Biochemist: The target is a class II aldolase/adducin family protein from Thermoprotei: MSLELKMKVAQGMKRLYERDLVSSLGGNLSARTDDGRVFITPSGSPKWELTEEDIVEVDLNGSVLSGKLKPSSELPSHLLIYRERTDVFAVAHAHPPHAVALATAGFLKEPPHVTPEEVLYLRRLSVLEFAPPGIKTAQAISSAVHSSDVIVVKNHGAFSMGKSIEEAIARIEILEEASKIIFMQLLLGRLPMRIPDNLVEEILETYKKT

The starting minibinder is: SRERRLRLFQEALELFRRYYEANKAAYEFLKENGMSPKSREEFEEFLRSIEDEIRQVERIIERLR

A model of the two together, with the target as the first chain:
């Protein structure tokens, strides 16, 4: 079990890098067990070459249980989320460039509702003012953690929450794709268009029943 | 640079085509599953808006070539 989660965390971090959602030293990913053990990426390590041996195991208080490397500097934010959200089993922190740019410029305040996939799977979005990595970011996200599935911190990055590593990563990928659509619309001199609210409701109702 | 702008809008064209196809598929699915007449008209207008964006990008690409 521990080895399987460590492998999934390492693989997920490499996927974020391969999808251009983090730089070589940026971003972090964690998964939690039912009994409160957290497996998180290390700080300062190249993301394209992480292996399960690089993954750090901590408890919910931040005490290192195993692993030779220092845990991510964003550990306080991951732990805050896990302590506040017992339904969350994975947290991803990435730097989706279009999403962060739009949020910082005031064009991303709520779920964009531009694609059916985004309507179905992104869920709740909050945008917060800048806070530097570490404890100050954890303090900032505490205000939104109960009302969000993705939190964008202006000029910083995004935190996504999932019931699995796959869901947490998918939410960042979906947010960035939606943001890229909006970005290109603005470059064309067009106002962003949303799927109309009643159609959003129909998508949610019809796809969930089938 | 012209070359950079061309690459940017070629990427945008691919993105908008995928965006159109995803919404078109949802439209067809909802239509087969009891979509109201009002919702049909609204979604068709939304799809036409995406088609207009695609045409705009195609014209930009043509000018950059």
């Amino acid at each position: 079990m521990s080895l399987e989660l460590k492998m999934k965390v390492a693989q997920g971090m490499k996927r974020l890098y391969e999808r251009d959602l983090v730089s070589s030293l940026g971003g972090n990913l964690s998964a939690r067990t039912d009994d409160g053990r957290v497996f998180i990426t290390p700080s300062g390590s190249p993301k394209w070459e992480l292996t399960e041996e690089d993954i750090v195991e901590v408890d919910l208080n931040g005490s290192v249980l195993s692993g030779k490397l220092k845990p991510s500097s964003e550990l306080p934010s991951h732990l805050l989320i896990y302590r506040e959200r017992t339904d969350v089993f994975a947290v991803a922190h990435a730097h989706p460039p279009h999403a962060v740019a739009l949020a910082t410029a005031g064009f991303l305040k709520e779920p964009p509702h531009v694609t059916p996939e985004e309507v179905l799977y992104l869920r709740r979005l909050s945008v917060l003012e800048f806070a530097p990595p570490g404890i100050k970011t954890a303090q900032a996200i505490s205000s939104a953690v109960h009302s969000s599935d993705v939190i964008v911190v202006k000029n910083h990055g995004a935190f996504s929450m999932g019931k699995s590593i796959e869901e947490a990563i998918a939410r960042i990928e979906i947010l960035e794709e939606a943001s890229k659509i909006i970005f290109m619309q603005l470059l064309l001199g067009r106002l962003p268009m949303r799927i109309p609210d009643n159609l959003v409701e129909e998508i949610l109702e019809t796809y969930k029943k089938t | 640079s012209r070359e950079r702008r061309l690459r940017l809008f070629q990427e945008a064209l691919e993105l908008f085509r995928r965006y159109y196809e995803a919404n078109k598929a949802a439209y067809e699915f909802l239509k087969e599953n009891g979509m109201s007449p009002k919702s049909r008209e609204e979604f068709e207008e939304f799809l036409r808006s995406i088609e207009d964006e695609i045409r705009q990008v195609e014209r930009i690409i043509e000018r950059l070539r």

Structural biologist: All structures and outcomes here are computed predictions, untested by experiment.

Biochemist: The first variant changes the binder's glutamate 11 to lysine and alanine 12 to serine, in helix 1. Glu11 has no steady contact, while Ala12 rests on target Met184. Is this likely to harm binding?

Structural biologist: Yes, likely harmful. Lys11 finds no partner, and Ser12 still meets Met184. A hydroxyl may suit that greasy neighbor poorly, but either substitution could be responsible.

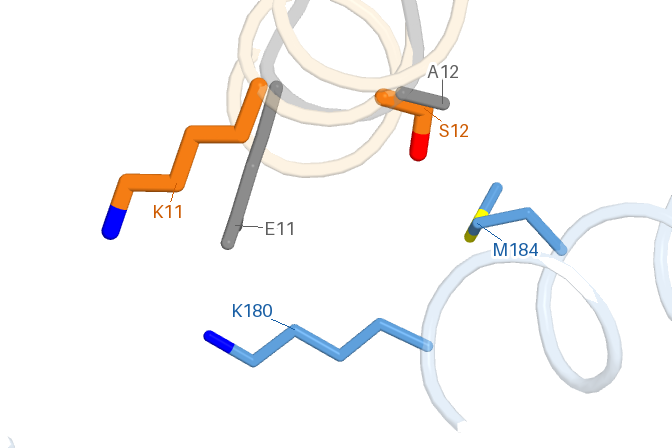
Glutamate 11 to lysine and alanine 12 to serine near target Lys180 and Met184, with old side chains gray, new ones orange and target residues blue. Dashes in these pictures mark polar contacts in a single prediction; the text follows the consensus of the predictions, so the two can differ.

Biochemist: Binder Ala26 touches target Pro116, and Phe46, in helix 2, lies against Met193, Arg194 and Ile195. Do alanine 26 to valine and phenylalanine 46 to methionine sacrifice predicted strength?

Structural biologist: Yes, predicted strength falls. Val26 adds target Ile203 and Tyr207, but Met46 loses Arg194, and binder Tyr19 and Asn23 lose hydrogen bonds. The extra bulk at 26 may displace helix 1.

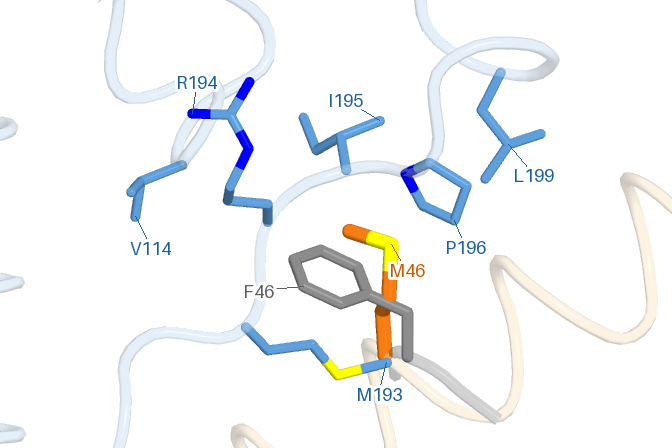
Phenylalanine 46 to methionine, with target Met193, Arg194 and Ile195.

Biochemist: Binder Ala25 grazes target Tyr207, and Ser36, in the loop, grazes Glu202. With alanine 25 to methionine and serine 36 to proline, is predicted binding stronger or weaker?

Structural biologist: Weaker. Met25 makes no lasting contact, and Pro36 still only brushes Glu202. The contacts don't explain the decline.

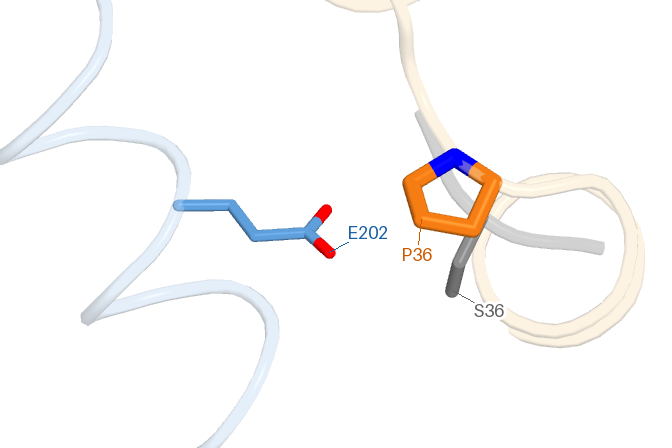
Serine 36 to proline, with target Glu202.

Biochemist: Binder Leu8 touches target Met184, and Phe16 covers Ile181, Met184, Gln185 and Leu188. Are leucine 8 to phenylalanine and phenylalanine 16 to valine likely to hurt?

Structural biologist: Yes, likely very harmful, and the binder can no longer be placed reliably. Valine probably cannot span that largely hydrophobic patch, though Phe8 may contribute.

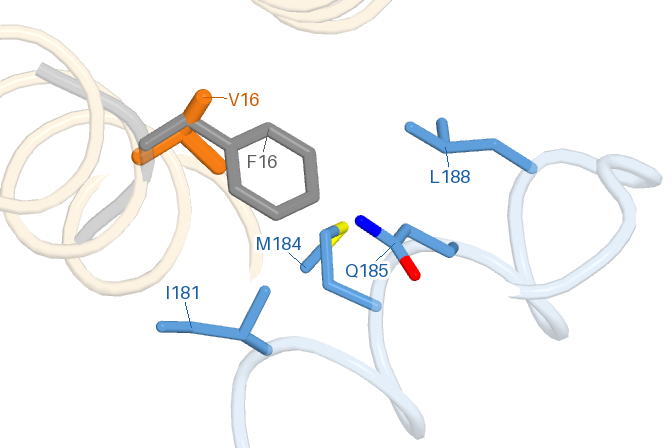
Phenylalanine 16 to valine, with target Ile181, Met184, Gln185 and Leu188.

Biochemist: In helix 2, binder Gln56 touches target Leu188 and hydrogen-bonds to its backbone and to Arg190. Does glutamine 56 to phenylalanine cost predicted strength?

Structural biologist: Yes, the modelled binding weakens. The ring leans on Arg190 but can make neither hydrogen bond, suggesting that this site needs a polar tip.

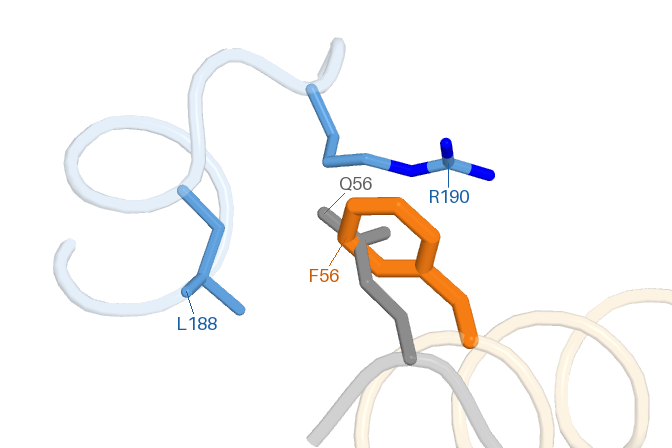
Glutamine 56 to phenylalanine, with target Leu188 and Arg190.

Biochemist: What about the binder's alanine 26 to tyrosine alone, where alanine meets target Pro116? Stronger or weaker in the predictions?

Structural biologist: Much weaker, with no trustworthy arrangement of the complex. Helix 1 probably lies too close to the target here to admit a ring.

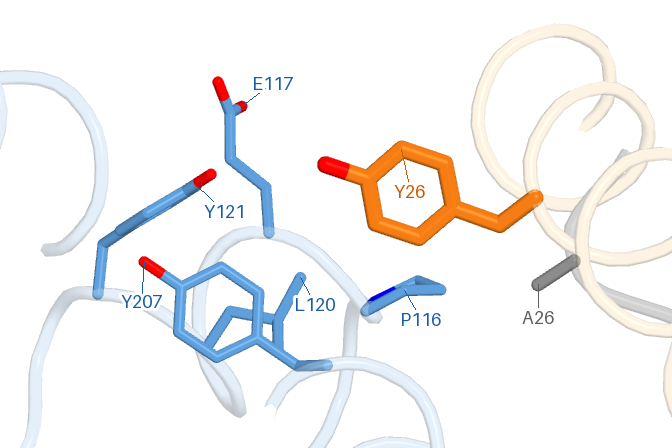
Alanine 26 to tyrosine, with target Pro116, Leu120 and Tyr207.

Biochemist: Binder Glu11 lacks a steady partner, and Phe43, in helix 2, sits on target Leu199. Are glutamate 11 to aspartate and phenylalanine 43 to valine likely to be harmful?

Structural biologist: Yes, likely severely, and the binder's placement becomes uncertain. Valine may fall short of Leu199, and both newcomers favor helices less than the residues they replace.

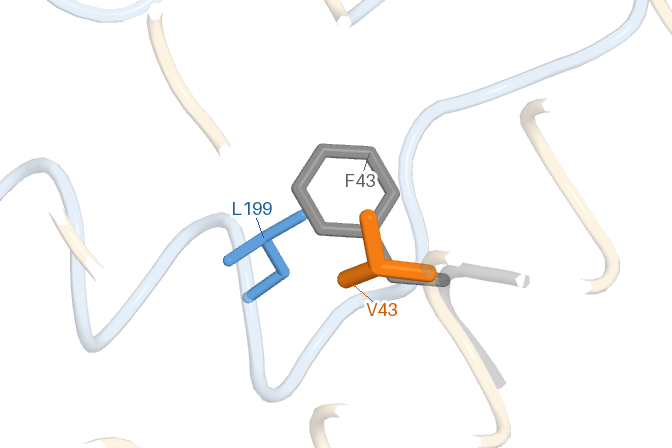
Phenylalanine 43 to valine, with target Leu199.

Biochemist: In helix 2, binder Glu53 hydrogen-bonds to target Gln185 and forms a salt bridge with Arg190. Does glutamate 53 to glutamine sacrifice predicted strength?

Structural biologist: No, predicted strength improves greatly, and this becomes the baseline. Gln53 gives up the salt bridge but still bonds to Gln185 and rests against Arg190, while binder Phe46 gains target Pro196. A neutral amide may be cheaper to bury than a charge.

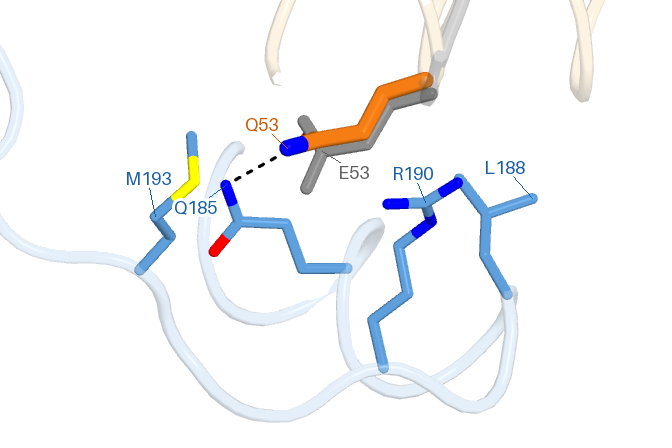
Glutamate 53 to glutamine, with target Gln185 and Arg190.

Biochemist: Binder Ile60, late in helix 2, just brushes target Leu188. Is isoleucine 60 to proline predicted to bind more strongly or more weakly?

Structural biologist: Far more weakly. Pro60 has no steady contact, and binder Tyr19 loses its bond to target Gln185. Proline probably distorts helix 2, unsettling its neighbor too.

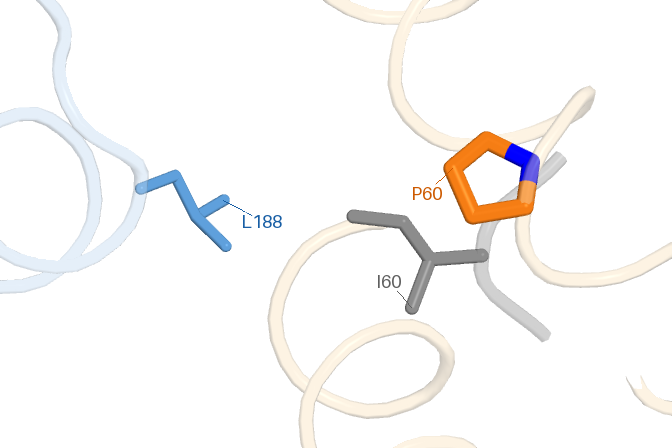
Isoleucine 60 to proline, with target Leu188.

Biochemist: Binder Phe46 now spans target Met193 through Pro196, and Gln56 bonds to Leu188 and Arg190. Are phenylalanine 46 to tyrosine and glutamine 56 to asparagine likely to hurt?

Structural biologist: Yes, likely very harmful. Tyr46 keeps its packing and adds a hydrogen bond to the backbone of target Val114, but Asn56 loses both bonds. Asparagine may be too short, although burying tyrosine's hydroxyl could also cost something.

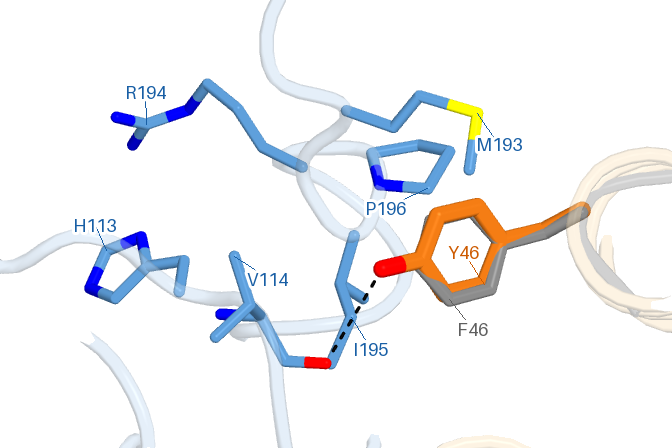
Phenylalanine 46 to tyrosine, with target Val114 and Met193 through Pro196.

Biochemist: In helix 2, binder Glu42 hydrogen-bonds to target Asn198, and Val57 touches Leu188. Do glutamate 42 to glutamine and valine 57 to isoleucine give up predicted strength?

Structural biologist: No, predicted strength improves, and both enter the baseline. Each keeps its partner, so the contacts offer little explanation. Isoleucine may fill the space better, or shedding negative charge near target Glu202 may help.

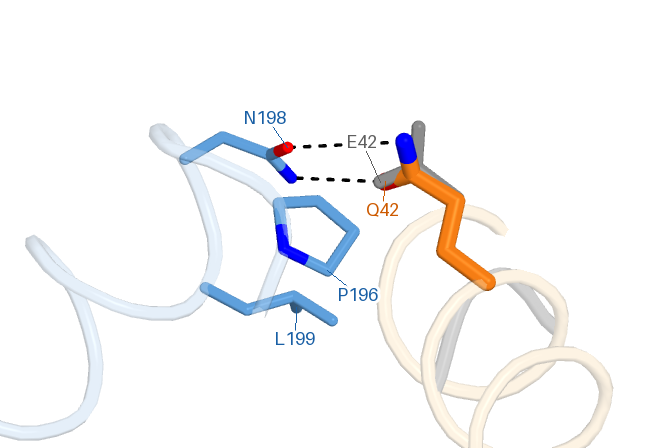
Glutamate 42 to glutamine, with target Asn198 and Leu199.

Biochemist: Binder Ala22, in helix 1, skims target Pro116, and Gln42 bonds to Asn198. With alanine 22 to isoleucine and glutamine 42 to glutamate, is modelled binding stronger or weaker?

Structural biologist: Much weaker, although Ile22 presses on Pro116 and Glu42 keeps the bond. Earlier baselines tolerated Glu42, so I suspect crowding by isoleucine, but the effects aren't separated.

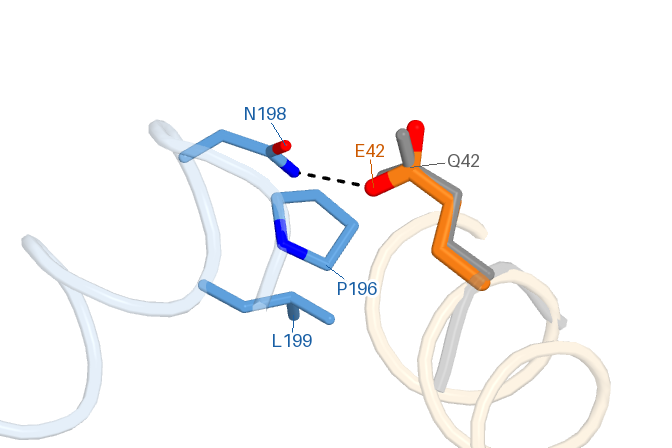
Glutamine 42 to glutamate, with target Asn198 and Leu199.

Biochemist: At that same light contact with target Pro116, is the binder's alanine 22 to serine likely to be harmful?

Structural biologist: No, likely neutral, and the baseline keeps alanine. Ser22 only grazes target Thr115, Pro116 and Glu117, and is presumably small enough to fit.

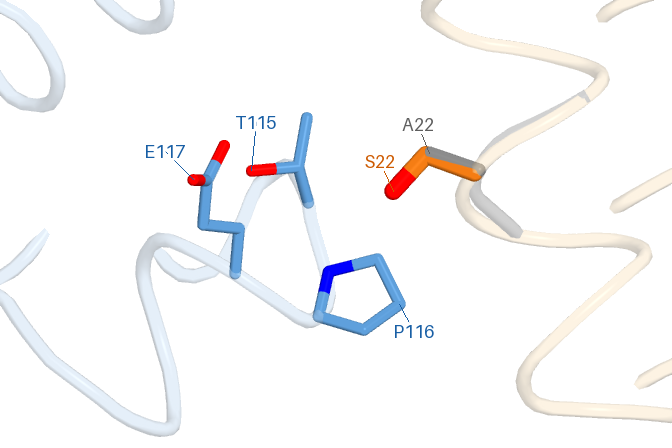
Alanine 22 to serine, with target Thr115, Pro116 and Glu117.

Biochemist: Binder Leu30, in helix 1, lies against target Glu202, Ile203 and Thr206, while Gln42 bonds to Asn198. Do leucine 30 to glutamate and glutamine 42 to phenylalanine sacrifice predicted strength?

Structural biologist: Yes, predicted strength drops sharply. Glu30 gains a hydrogen bond to Thr206, but its charge probably sits badly beside Ile203 and near Glu202. Phe42 trades its bond for contact with target Pro196.

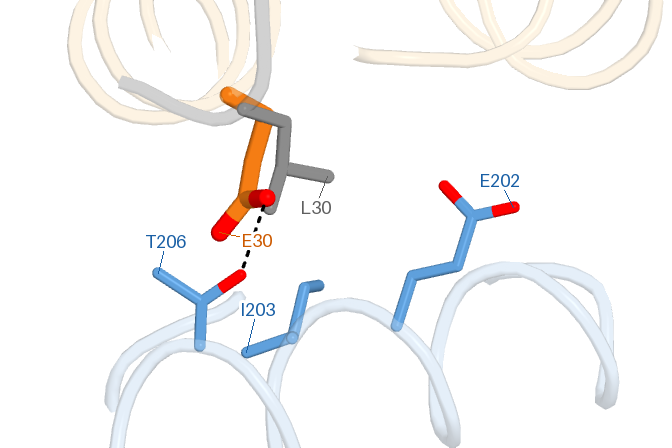
Leucine 30 to glutamate, with target Glu202, Ile203 and Thr206.

Biochemist: Binder Tyr19 touches target Val114 and Ile181 and bonds to Gln185, while Ala26 meets Pro116. Tyrosine 19 to phenylalanine with alanine 26 to lysine: stronger or weaker predicted binding?

Structural biologist: Far weaker. Phe19 keeps its packing but lacks the hydroxyl for Gln185. Lys26 reaches target Ile203, while binder Phe29 and Leu30 lose contacts, again suggesting crowding. Either substitution could be responsible.

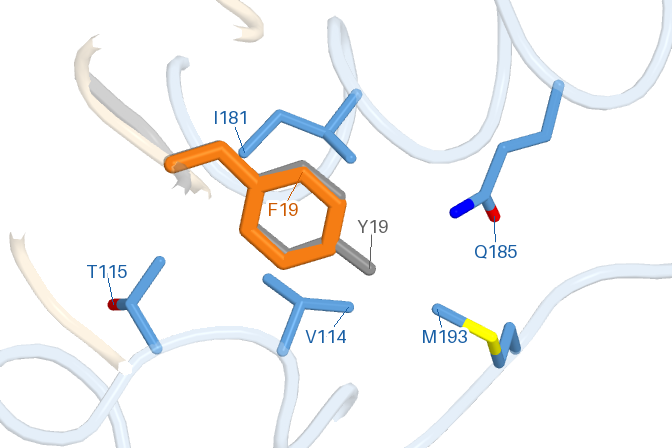
Tyrosine 19 to phenylalanine, with target Val114, Ile181 and Gln185.

Biochemist: In helix 2, binder Ser39 hydrogen-bonds to target Glu202, and Gln53 engages Gln185 and Arg190. Are serine 39 to histidine and glutamine 53 to serine likely to hurt?

Structural biologist: Yes, likely very harmful. Yet His39 adds target Asn198 and Leu199, and Ser53 bonds to both Gln185 and Arg190. The contacts don't account for this loss.

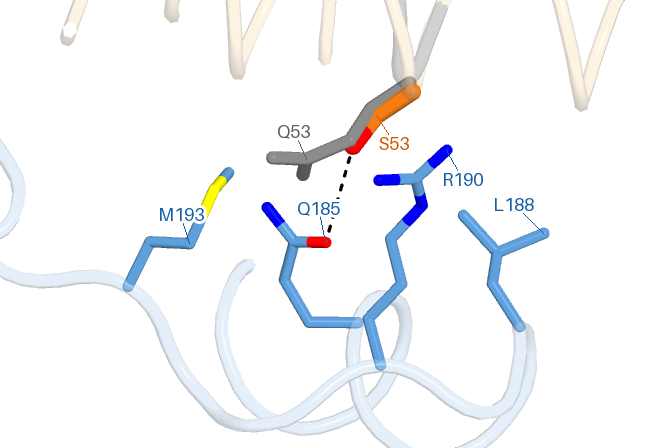
Glutamine 53 to serine, with target Gln185 and Arg190.

Biochemist: Binder Ala12 rests on target Met184, and Ser39 bonds to Glu202. Do alanine 12 to glycine and serine 39 to lysine cost predicted strength?

Structural biologist: No, modelled binding strengthens, and both are kept. Lys39 lies along target Leu199 and forms a salt bridge with Glu202. Gly12 hardly touches Met184, which binder Ile57 now reaches. Lysine's fit is a plausible cause, but glycine may share the credit.

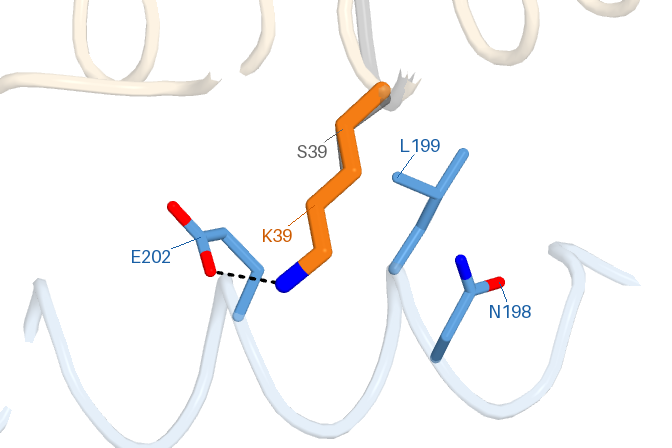
Serine 39 to lysine, with target Leu199 and Glu202.

Biochemist: Which design is best overall?

Structural biologist: That one, carrying Gly12, Lys39, Gln42, Gln53 and Ile57. It has a confidently modelled interface and is predicted to bind far better than the start: SRERRLRLFQEGLELFRRYYEANKAAYEFLKENGMSPKKREQFEEFLRSIEDQIRQIERIIERLR

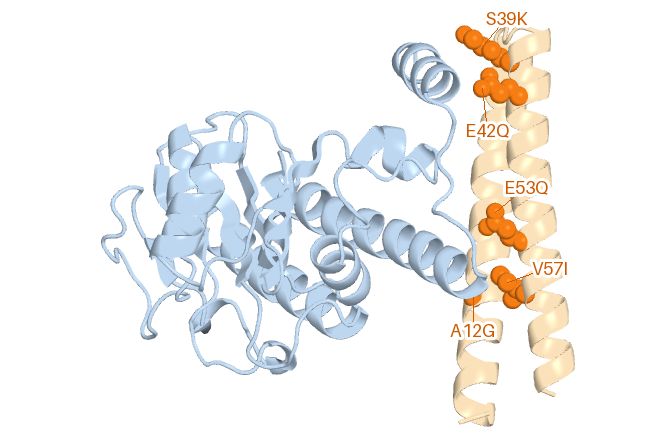
The final complex, with the target pale blue, the binder pale orange and side chains differing from the start as orange spheres.

Biochemist: So what does this target want from a binder?

Structural biologist: The predictions favor broad hydrophobic coverage: binder Leu15, Phe16 and Ile57 over the target's Ile181, Met184 and Leu188, Phe29 and Leu30 along Ile203 to Tyr207, Phe43 on Leu199, and Phe46 on Met193 through Ile195.

They also favor polar groups with enough reach. Binder Tyr19 and Gln53 bond to target Gln185, Asn23 to the Val114 backbone, Gln42 to Asn198, and Gln56 to Arg190 and the Leu188 backbone. Positive Arg18 and Lys39 meet target Glu177 and Glu202. The clearest single gain is neutral glutamine replacing glutamate at 53.

They disfavor bulk at binder position 26, a ring at 56 and proline at 60. Less certainly, since those substitutions come in pairs, they argue against bulk at 22, negative charge at 30, and shrinking the rings at 16 and 43.